# Fitting a minibinder to a strand of intracellular septation protein A

A proline sits in a loop of intracellular septation protein A, from Gammaproteobacteria, its nonpolar ring near a strand in which acidic and hydrophobic residues alternate. This was the site for a 64-residue minibinder, which a script altered one edit at a time, always working from the running best. All structures and outcomes here were computed, and none was measured.

Target sequence: MSTNMVVYINDSRRIEFDRGSSLPGQVRHRLEALDLELARGVELPQGRIDTPTTEQKAHFAIEQLLNQLTREAGDSAVASLWCAYVATRLPALAAIRVAETAEGFEVDLQFD

Starting binder: PPTFENLTDEEVRRYIRLARAVLRRLKARYGGRGELIRAYRDGDRAIGVVQFRAPNRFRIAYLR

Here is the predicted structure of the unmutated complex.
Amino acid sequence: MSTNMVVYINDSRRIEFDRGSSLPGQVRHRLEALDLELARGVELPQGRIDTPTTEQKAHFAIEQLLNQLTREAGDSAVASLWCAYVATRLPALAAIRVAETAEGFEVDLQFD
Amino acid sequence: PPTFENLTDEEVRRYIRLARAVLRRLKARYGGRGELIRAYRDGDRAIGVVQFRAPNRFRIAYLR
């Protein structure tokens, strides 16, 4: 956990999490609350998962993060919380890249 | 195997073709392997989901 995690949308840096900084206690508590909430089950594009792994919870969080970053009415505080969740639960994740393609769009997770 | 929900037979065939094309491109560029996981109707639009894994990469393609 020594490098930033960066989110790019169509090659533009949109948000970043500094893993070198300590999390405030309130943020840490909110992330723990998200863990408990997501442990009850998540909806992923693959379908409903009733007992998600840490990775599956993080993938759900990535979807929430990207929803906040791409919608006109997105909330930057909510995006920052999901970004912190993803960066802390997937410590090897260096980048999330979203790109439009001829067939639709792709979400690329790049690990160290 | 992939699942198909609320799609016509033509839509199913289309997503199989699209997934094959996307996976061919991704495999050629990155190596690795992937598969069509699911295709289903979301509101007015159908969506296909492809997962692909290569060294130090995990990718999800959403096919429209």

In the starting model, the binder's fourth strand paired with the target through backbone hydrogen bonds, while its second and third strands met the target's Pro45 and Gln46.

## 1. Tyr62→Asn

Tyr62→Asn rendered the binder far less potent in predicted binding. On the fourth strand, the tyrosine had rested against the target's Pro45 and Phe105, hydrogen-bonded to Glu63, and paired its backbone with Phe105. The variant could not be placed reliably, probably because a small amide could not fill the ring's space.

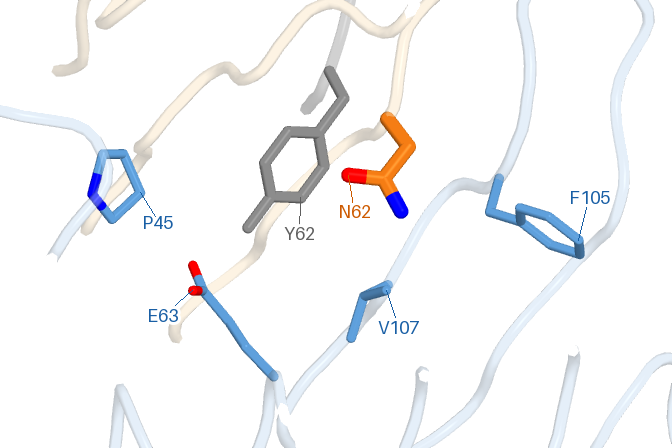
Tyr62→Asn with target Pro45, Glu63, Phe105 and Val107, showing the old side chain in gray, the new in orange and the target's residues in blue. Dashes in these pictures mark polar contacts in a single prediction; the text counts only contacts that most of the models share.

## 2. Tyr62→Leu

With Tyr62→Leu present, the binder's predicted hold loosened sharply. Again no dependable binding arrangement emerged. Hydrophobicity alone was apparently insufficient beside the target's Pro45 and Phe105, as leucine lacks tyrosine's reach, flat face and hydroxyl.

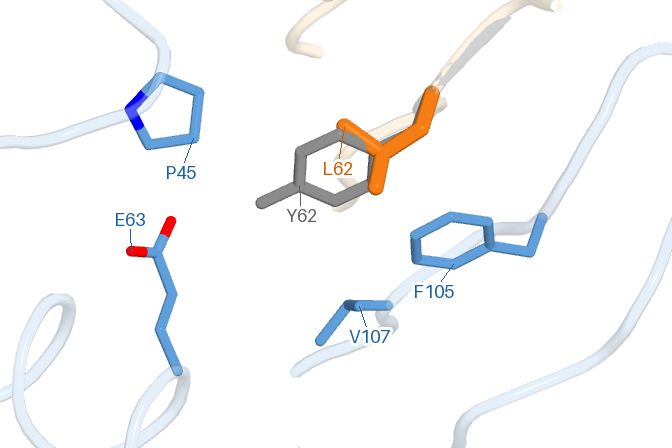
Tyr62→Leu, laid onto the earlier design's pose, with target Pro45, Glu63, Phe105 and Val107.

## 3. Asn56→Asp

Asn56→Asp was flagged for a predicted loss of affinity. This binder loop residue kept its backbone hydrogen bond to the target's Phe111, so the contacts did not explain the loss. An added negative charge may have been unwelcome near the target's Asp112.

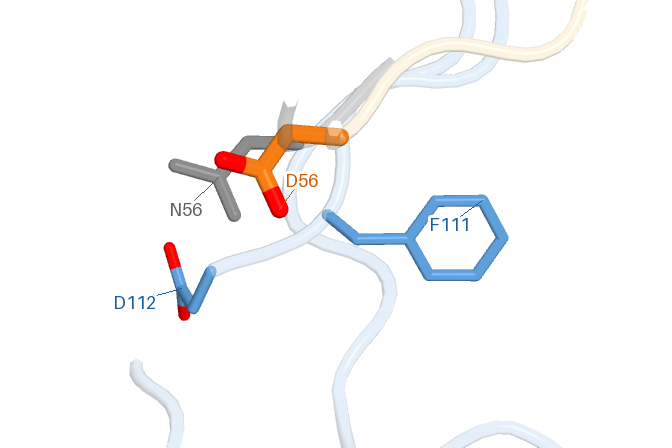
Asn56→Asp with target Phe111 and Asp112.

## 4. Gln51→Leu

The Gln51→Leu variant, modelled against the target, showed a gain in affinity and became the running best. On the third strand, glutamine had only grazed the target's Gln46, and leucine made no consistent contact. The benefit may have been indirect, perhaps through a steadier binder sheet.

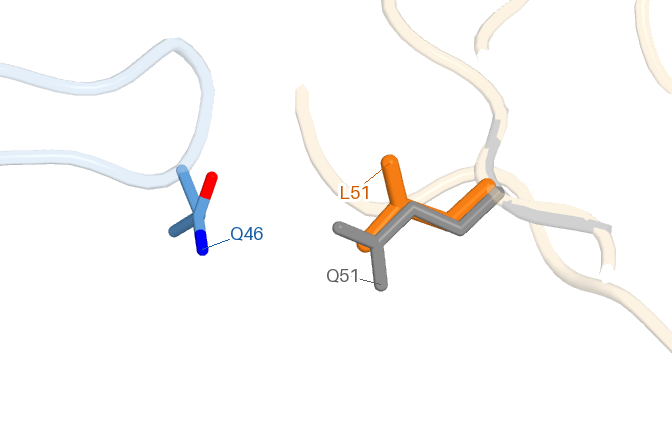
Gln51→Leu with target Gln46.

## 5. Leu63→Arg

Introduced into this binder, Leu63→Arg was a large setback for predicted binding. The fourth-strand leucine had merely brushed the target's Glu103, yet the variant had no trustworthy placement. So light a contact could hardly explain this, and leucine may instead have supported the binder's own fold.

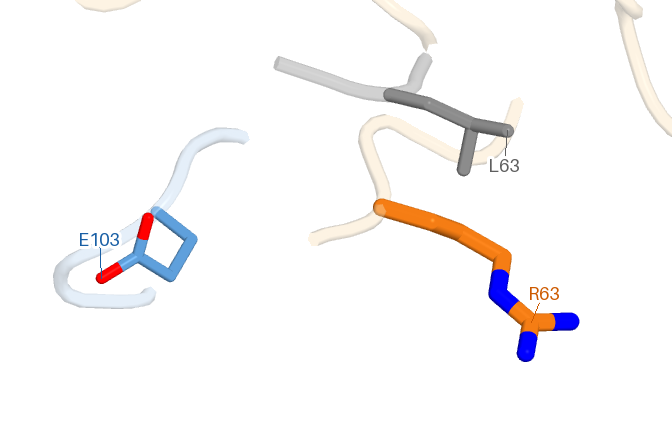
Leu63→Arg with target Glu103.

## 6. Arg25→Lys

For Arg25→Lys, the call was worse predicted binding. From the binder's first helix, arginine had formed salt bridges with the target's Glu103 and Glu106, whereas lysine kept only the one to Glu103. Its single amine presumably could not span both acids as arginine's broad guanidinium group had.

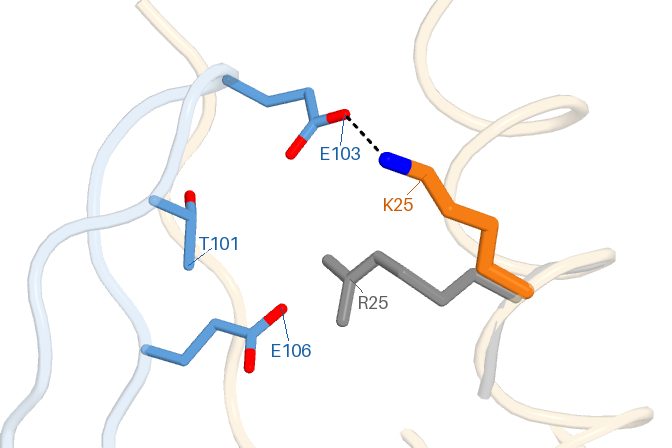
Arg25→Lys with target Thr101, Glu103 and Glu106.

## 7. Arg25→Leu

Arg25→Leu left the binder far weaker in the prediction. Leucine could form neither salt bridge to the target's glutamates, and the complex became uncertain. Together with the milder loss from lysine, this suggested that both charge and shape mattered here.

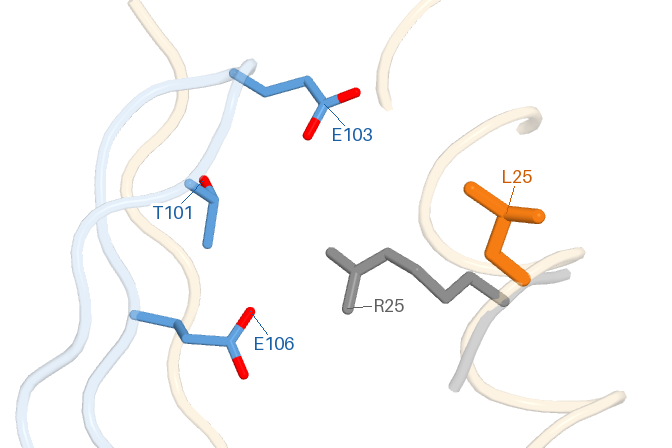
Arg25→Leu with target Thr101, Glu103 and Glu106.

## 8. Leu18→Ile

With Leu18→Ile in place, the binder's modelled grip stayed about the same. This first-helix position went from skimming the target's Glu103 to resting against it, but nonpolar contact with a charged residue probably offered little. The running best kept leucine.

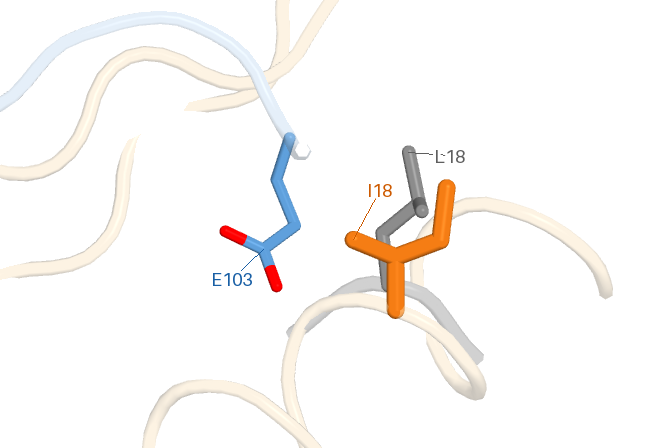
Leu18→Ile with target Glu103.

## 9. Asn56→Asp

Asn56→Asp, now tried on the binder carrying Leu51, drew a flag for lower predicted affinity. The backbone bond to the target's Phe111 survived once more. The repeat was consistent with a charge penalty near this acidic stretch of the target.

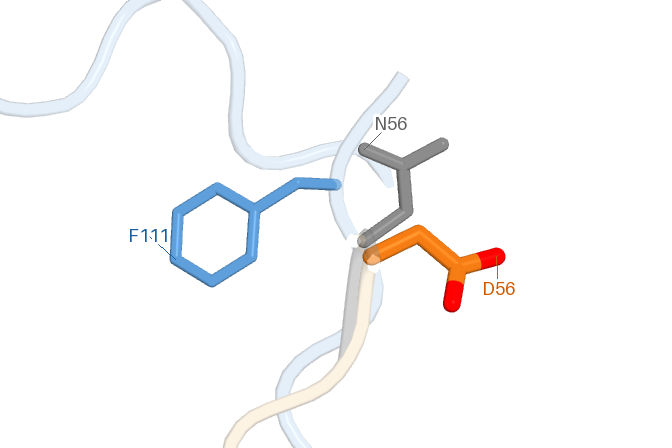
Asn56→Asp with target Phe111.

## 10. Val49→Ile

Assessed against the target, the Val49→Ile variant gained computed affinity and became the running best. Both side chains reached from the third strand to the target's Pro45. Isoleucine kept the branching that suits a strand and added one carbon, which plausibly fitted the proline ring more snugly.

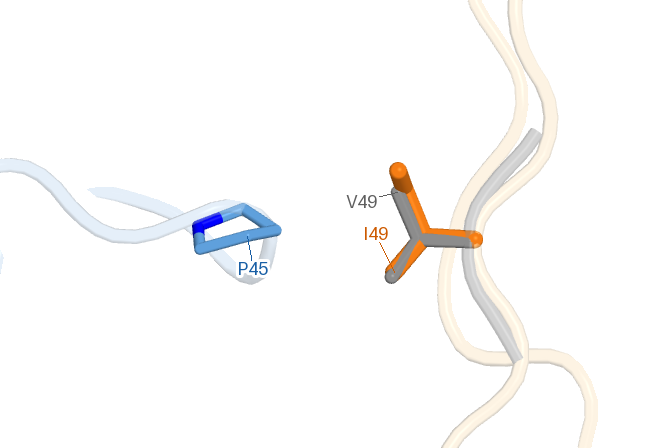
Val49→Ile with target Pro45.

## 11. Arg64→Glu

Placed at the binder's end, Arg64→Glu was neutral for predicted binding and was not kept. Either residue made a backbone hydrogen bond with the target's Glu103 and lay against Gly104. Reliance on the backbone probably explained why a charge reversal mattered so little.

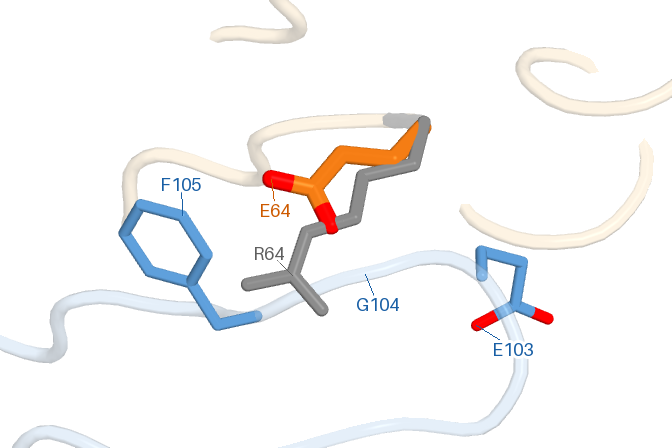
Arg64→Glu with target Glu103, Gly104 and Phe105.

## 12. Arg53→Gln

The computed call on Arg53→Gln was no real difference, so arginine stayed. Neither residue at this third-strand position touched the target consistently. Elsewhere, binder Phe58 replaced Ile60 against the target's His59, and binder Arg64 lost contact with target Gly104, with no evident net cost.

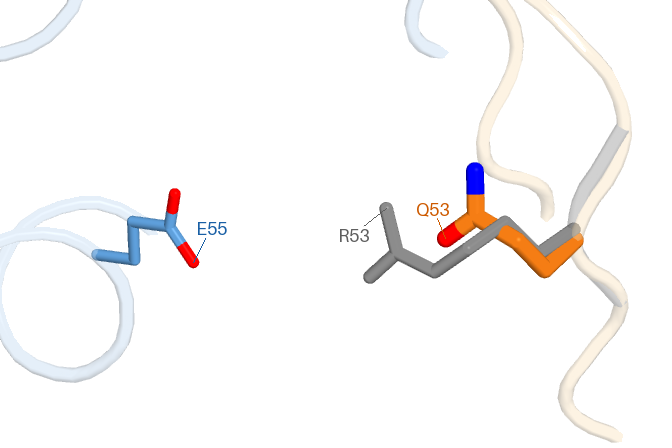
Arg53→Gln with target Glu55.

## 13. Ile49→Glu

Ile49→Glu made the binder much less potent in modelled binding. Isoleucine had covered the target's Pro45, while the variant found no convincing fit. Burying a carboxylate against a nonpolar ring was probably costly, and the target's Glu63 may have added repulsion.

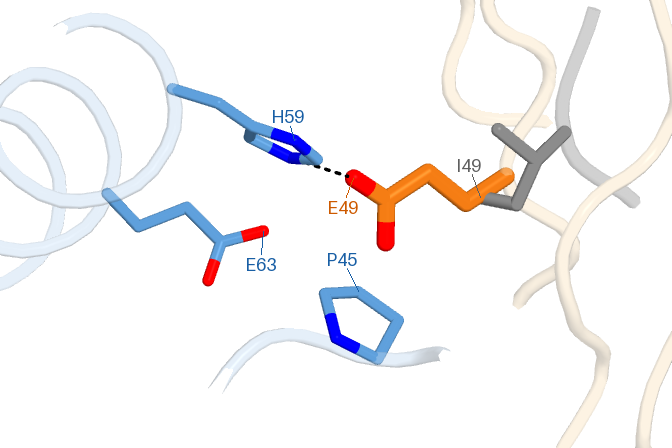
Ile49→Glu with target Pro45, His59 and Glu63.

## 14. Ile60→Phe

Once Ile60→Phe was present, the predicted hold loosened greatly. This fourth-strand position retained its contact with the target's His59 and its backbone bond to Val107, and even added packing against Val107. The contacts did not account for the drop, though the larger ring may have strained the strand pairing.

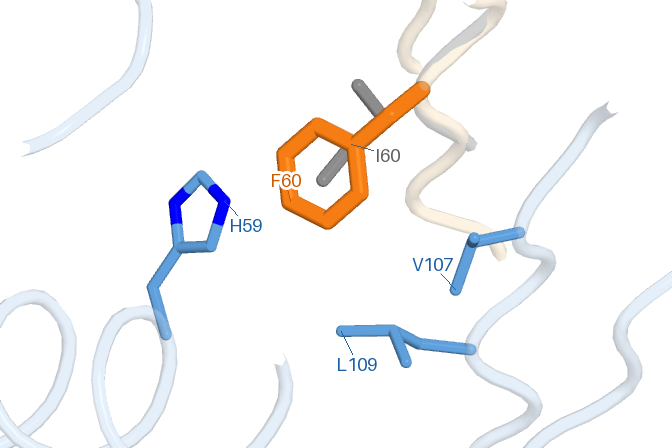
Ile60→Phe with target His59, Val107 and Leu109.

## 15. Phe58→Pro

Phe58→Pro was flagged for a large loss of computed affinity. Phenylalanine had leaned on the target's Leu109 and paired with its backbone, but the variant's position was unresolved. Proline lacks an amide hydrogen and restricts the backbone, so it probably disrupted the fourth strand's pairing.

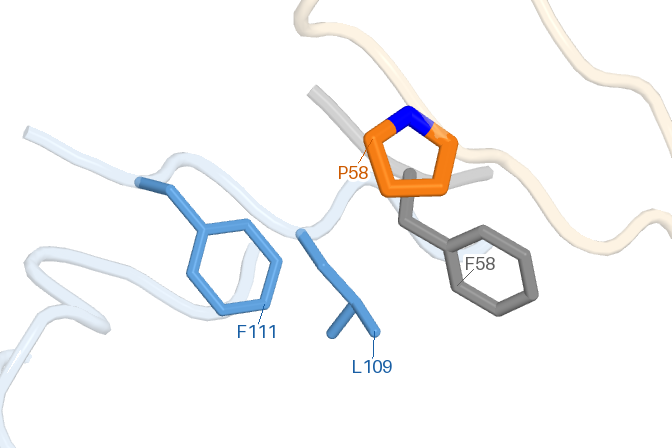
Phe58→Pro with target Leu109 and Phe111.

## 16. Arg59→Ile

The Arg59→Ile variant showed a large gain in predicted affinity and became the running best. Arginine had made salt bridges with the target's Glu106 and Asp108. Isoleucine gave up both but still lay against the same two residues. Its strong preference for strand geometry may have steadied the fourth strand enough to outweigh the lost charge pairs.

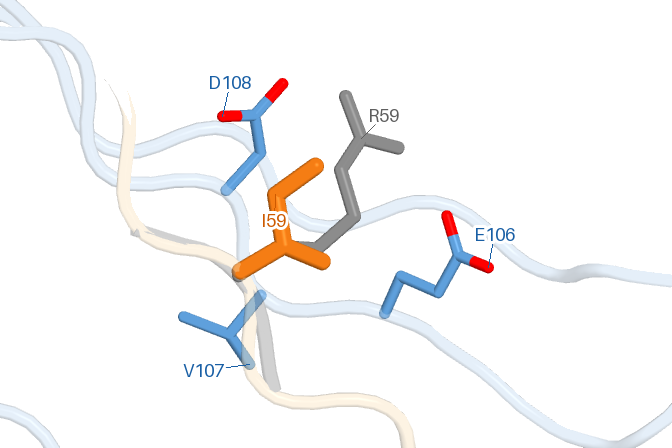
Arg59→Ile with target Glu106, Val107 and Asp108.

## 17. Phe58→Glu

Introduced into the running best, Phe58→Glu was about neutral for predicted binding and was not kept. Glutamate preserved the backbone bond and packing with the target's Leu109, adding a hydrogen bond to His59 and contact with Phe111. Meanwhile, binder Ile60 lost contact with target His59, and binder Tyr62 lost its hydrogen bond to target Glu63 and its contact with Val107. These gains and losses may have cancelled.

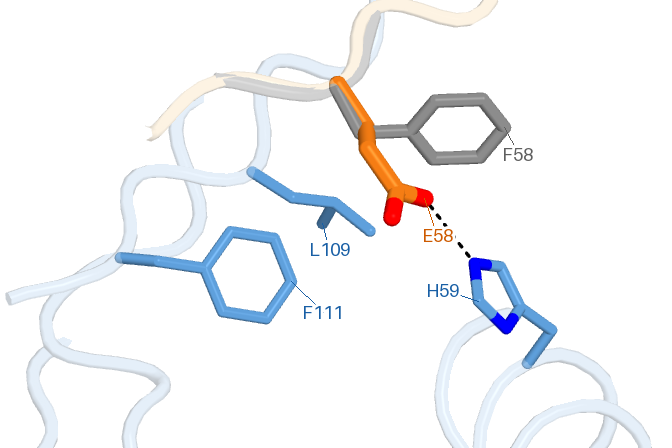
Phe58→Glu with target His59, Leu109 and Phe111.

## What this target wants

The overall best design carried Val49→Ile + Gln51→Leu + Arg59→Ile. It had a confidently modelled interface and was predicted to bind far better than the start.

Final binder: PPTFENLTDEEVRRYIRLARAVLRRLKARYGGRGELIRAYRDGDRAIGIVLFRAPNRFIIAYLR

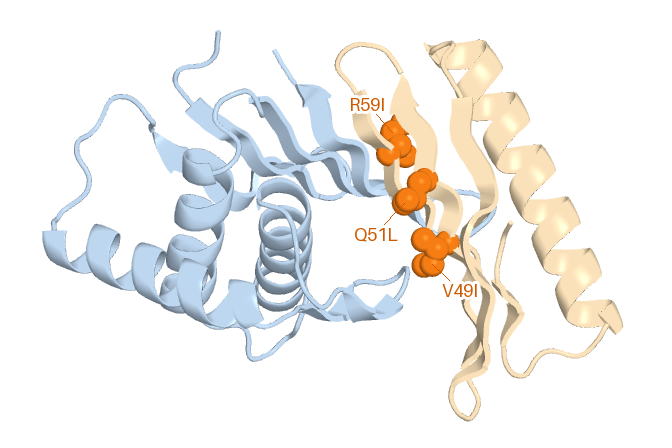
The final complex, with the target in pale blue, the binder in pale orange and the side chains that differ from the start as orange spheres.

The predictions favored a binder whose backbone paired with the target from Glu103 to Phe111. Along the binder's fourth strand, they preferred isoleucine to arginine at 59 and to phenylalanine at 60, with tyrosine at 62 and leucine at 63. Position 58 accepted phenylalanine or glutamate, both of which preserved the pairing.

Around that strand, they favored isoleucine at binder position 49 against the target's Pro45, arginine at 25 to bridge the target's Glu103 and Glu106, and leucine at 51 despite its lack of steady contact. They argued against acids at binder positions 49 and 56, proline at 58, smaller replacements for Tyr62, and arginine at 63. Even on this acidic surface, positive charge was best judged position by position: the predictions rewarded keeping the helix's salt bridges, yet preferred a branched hydrophobic residue to those at position 59.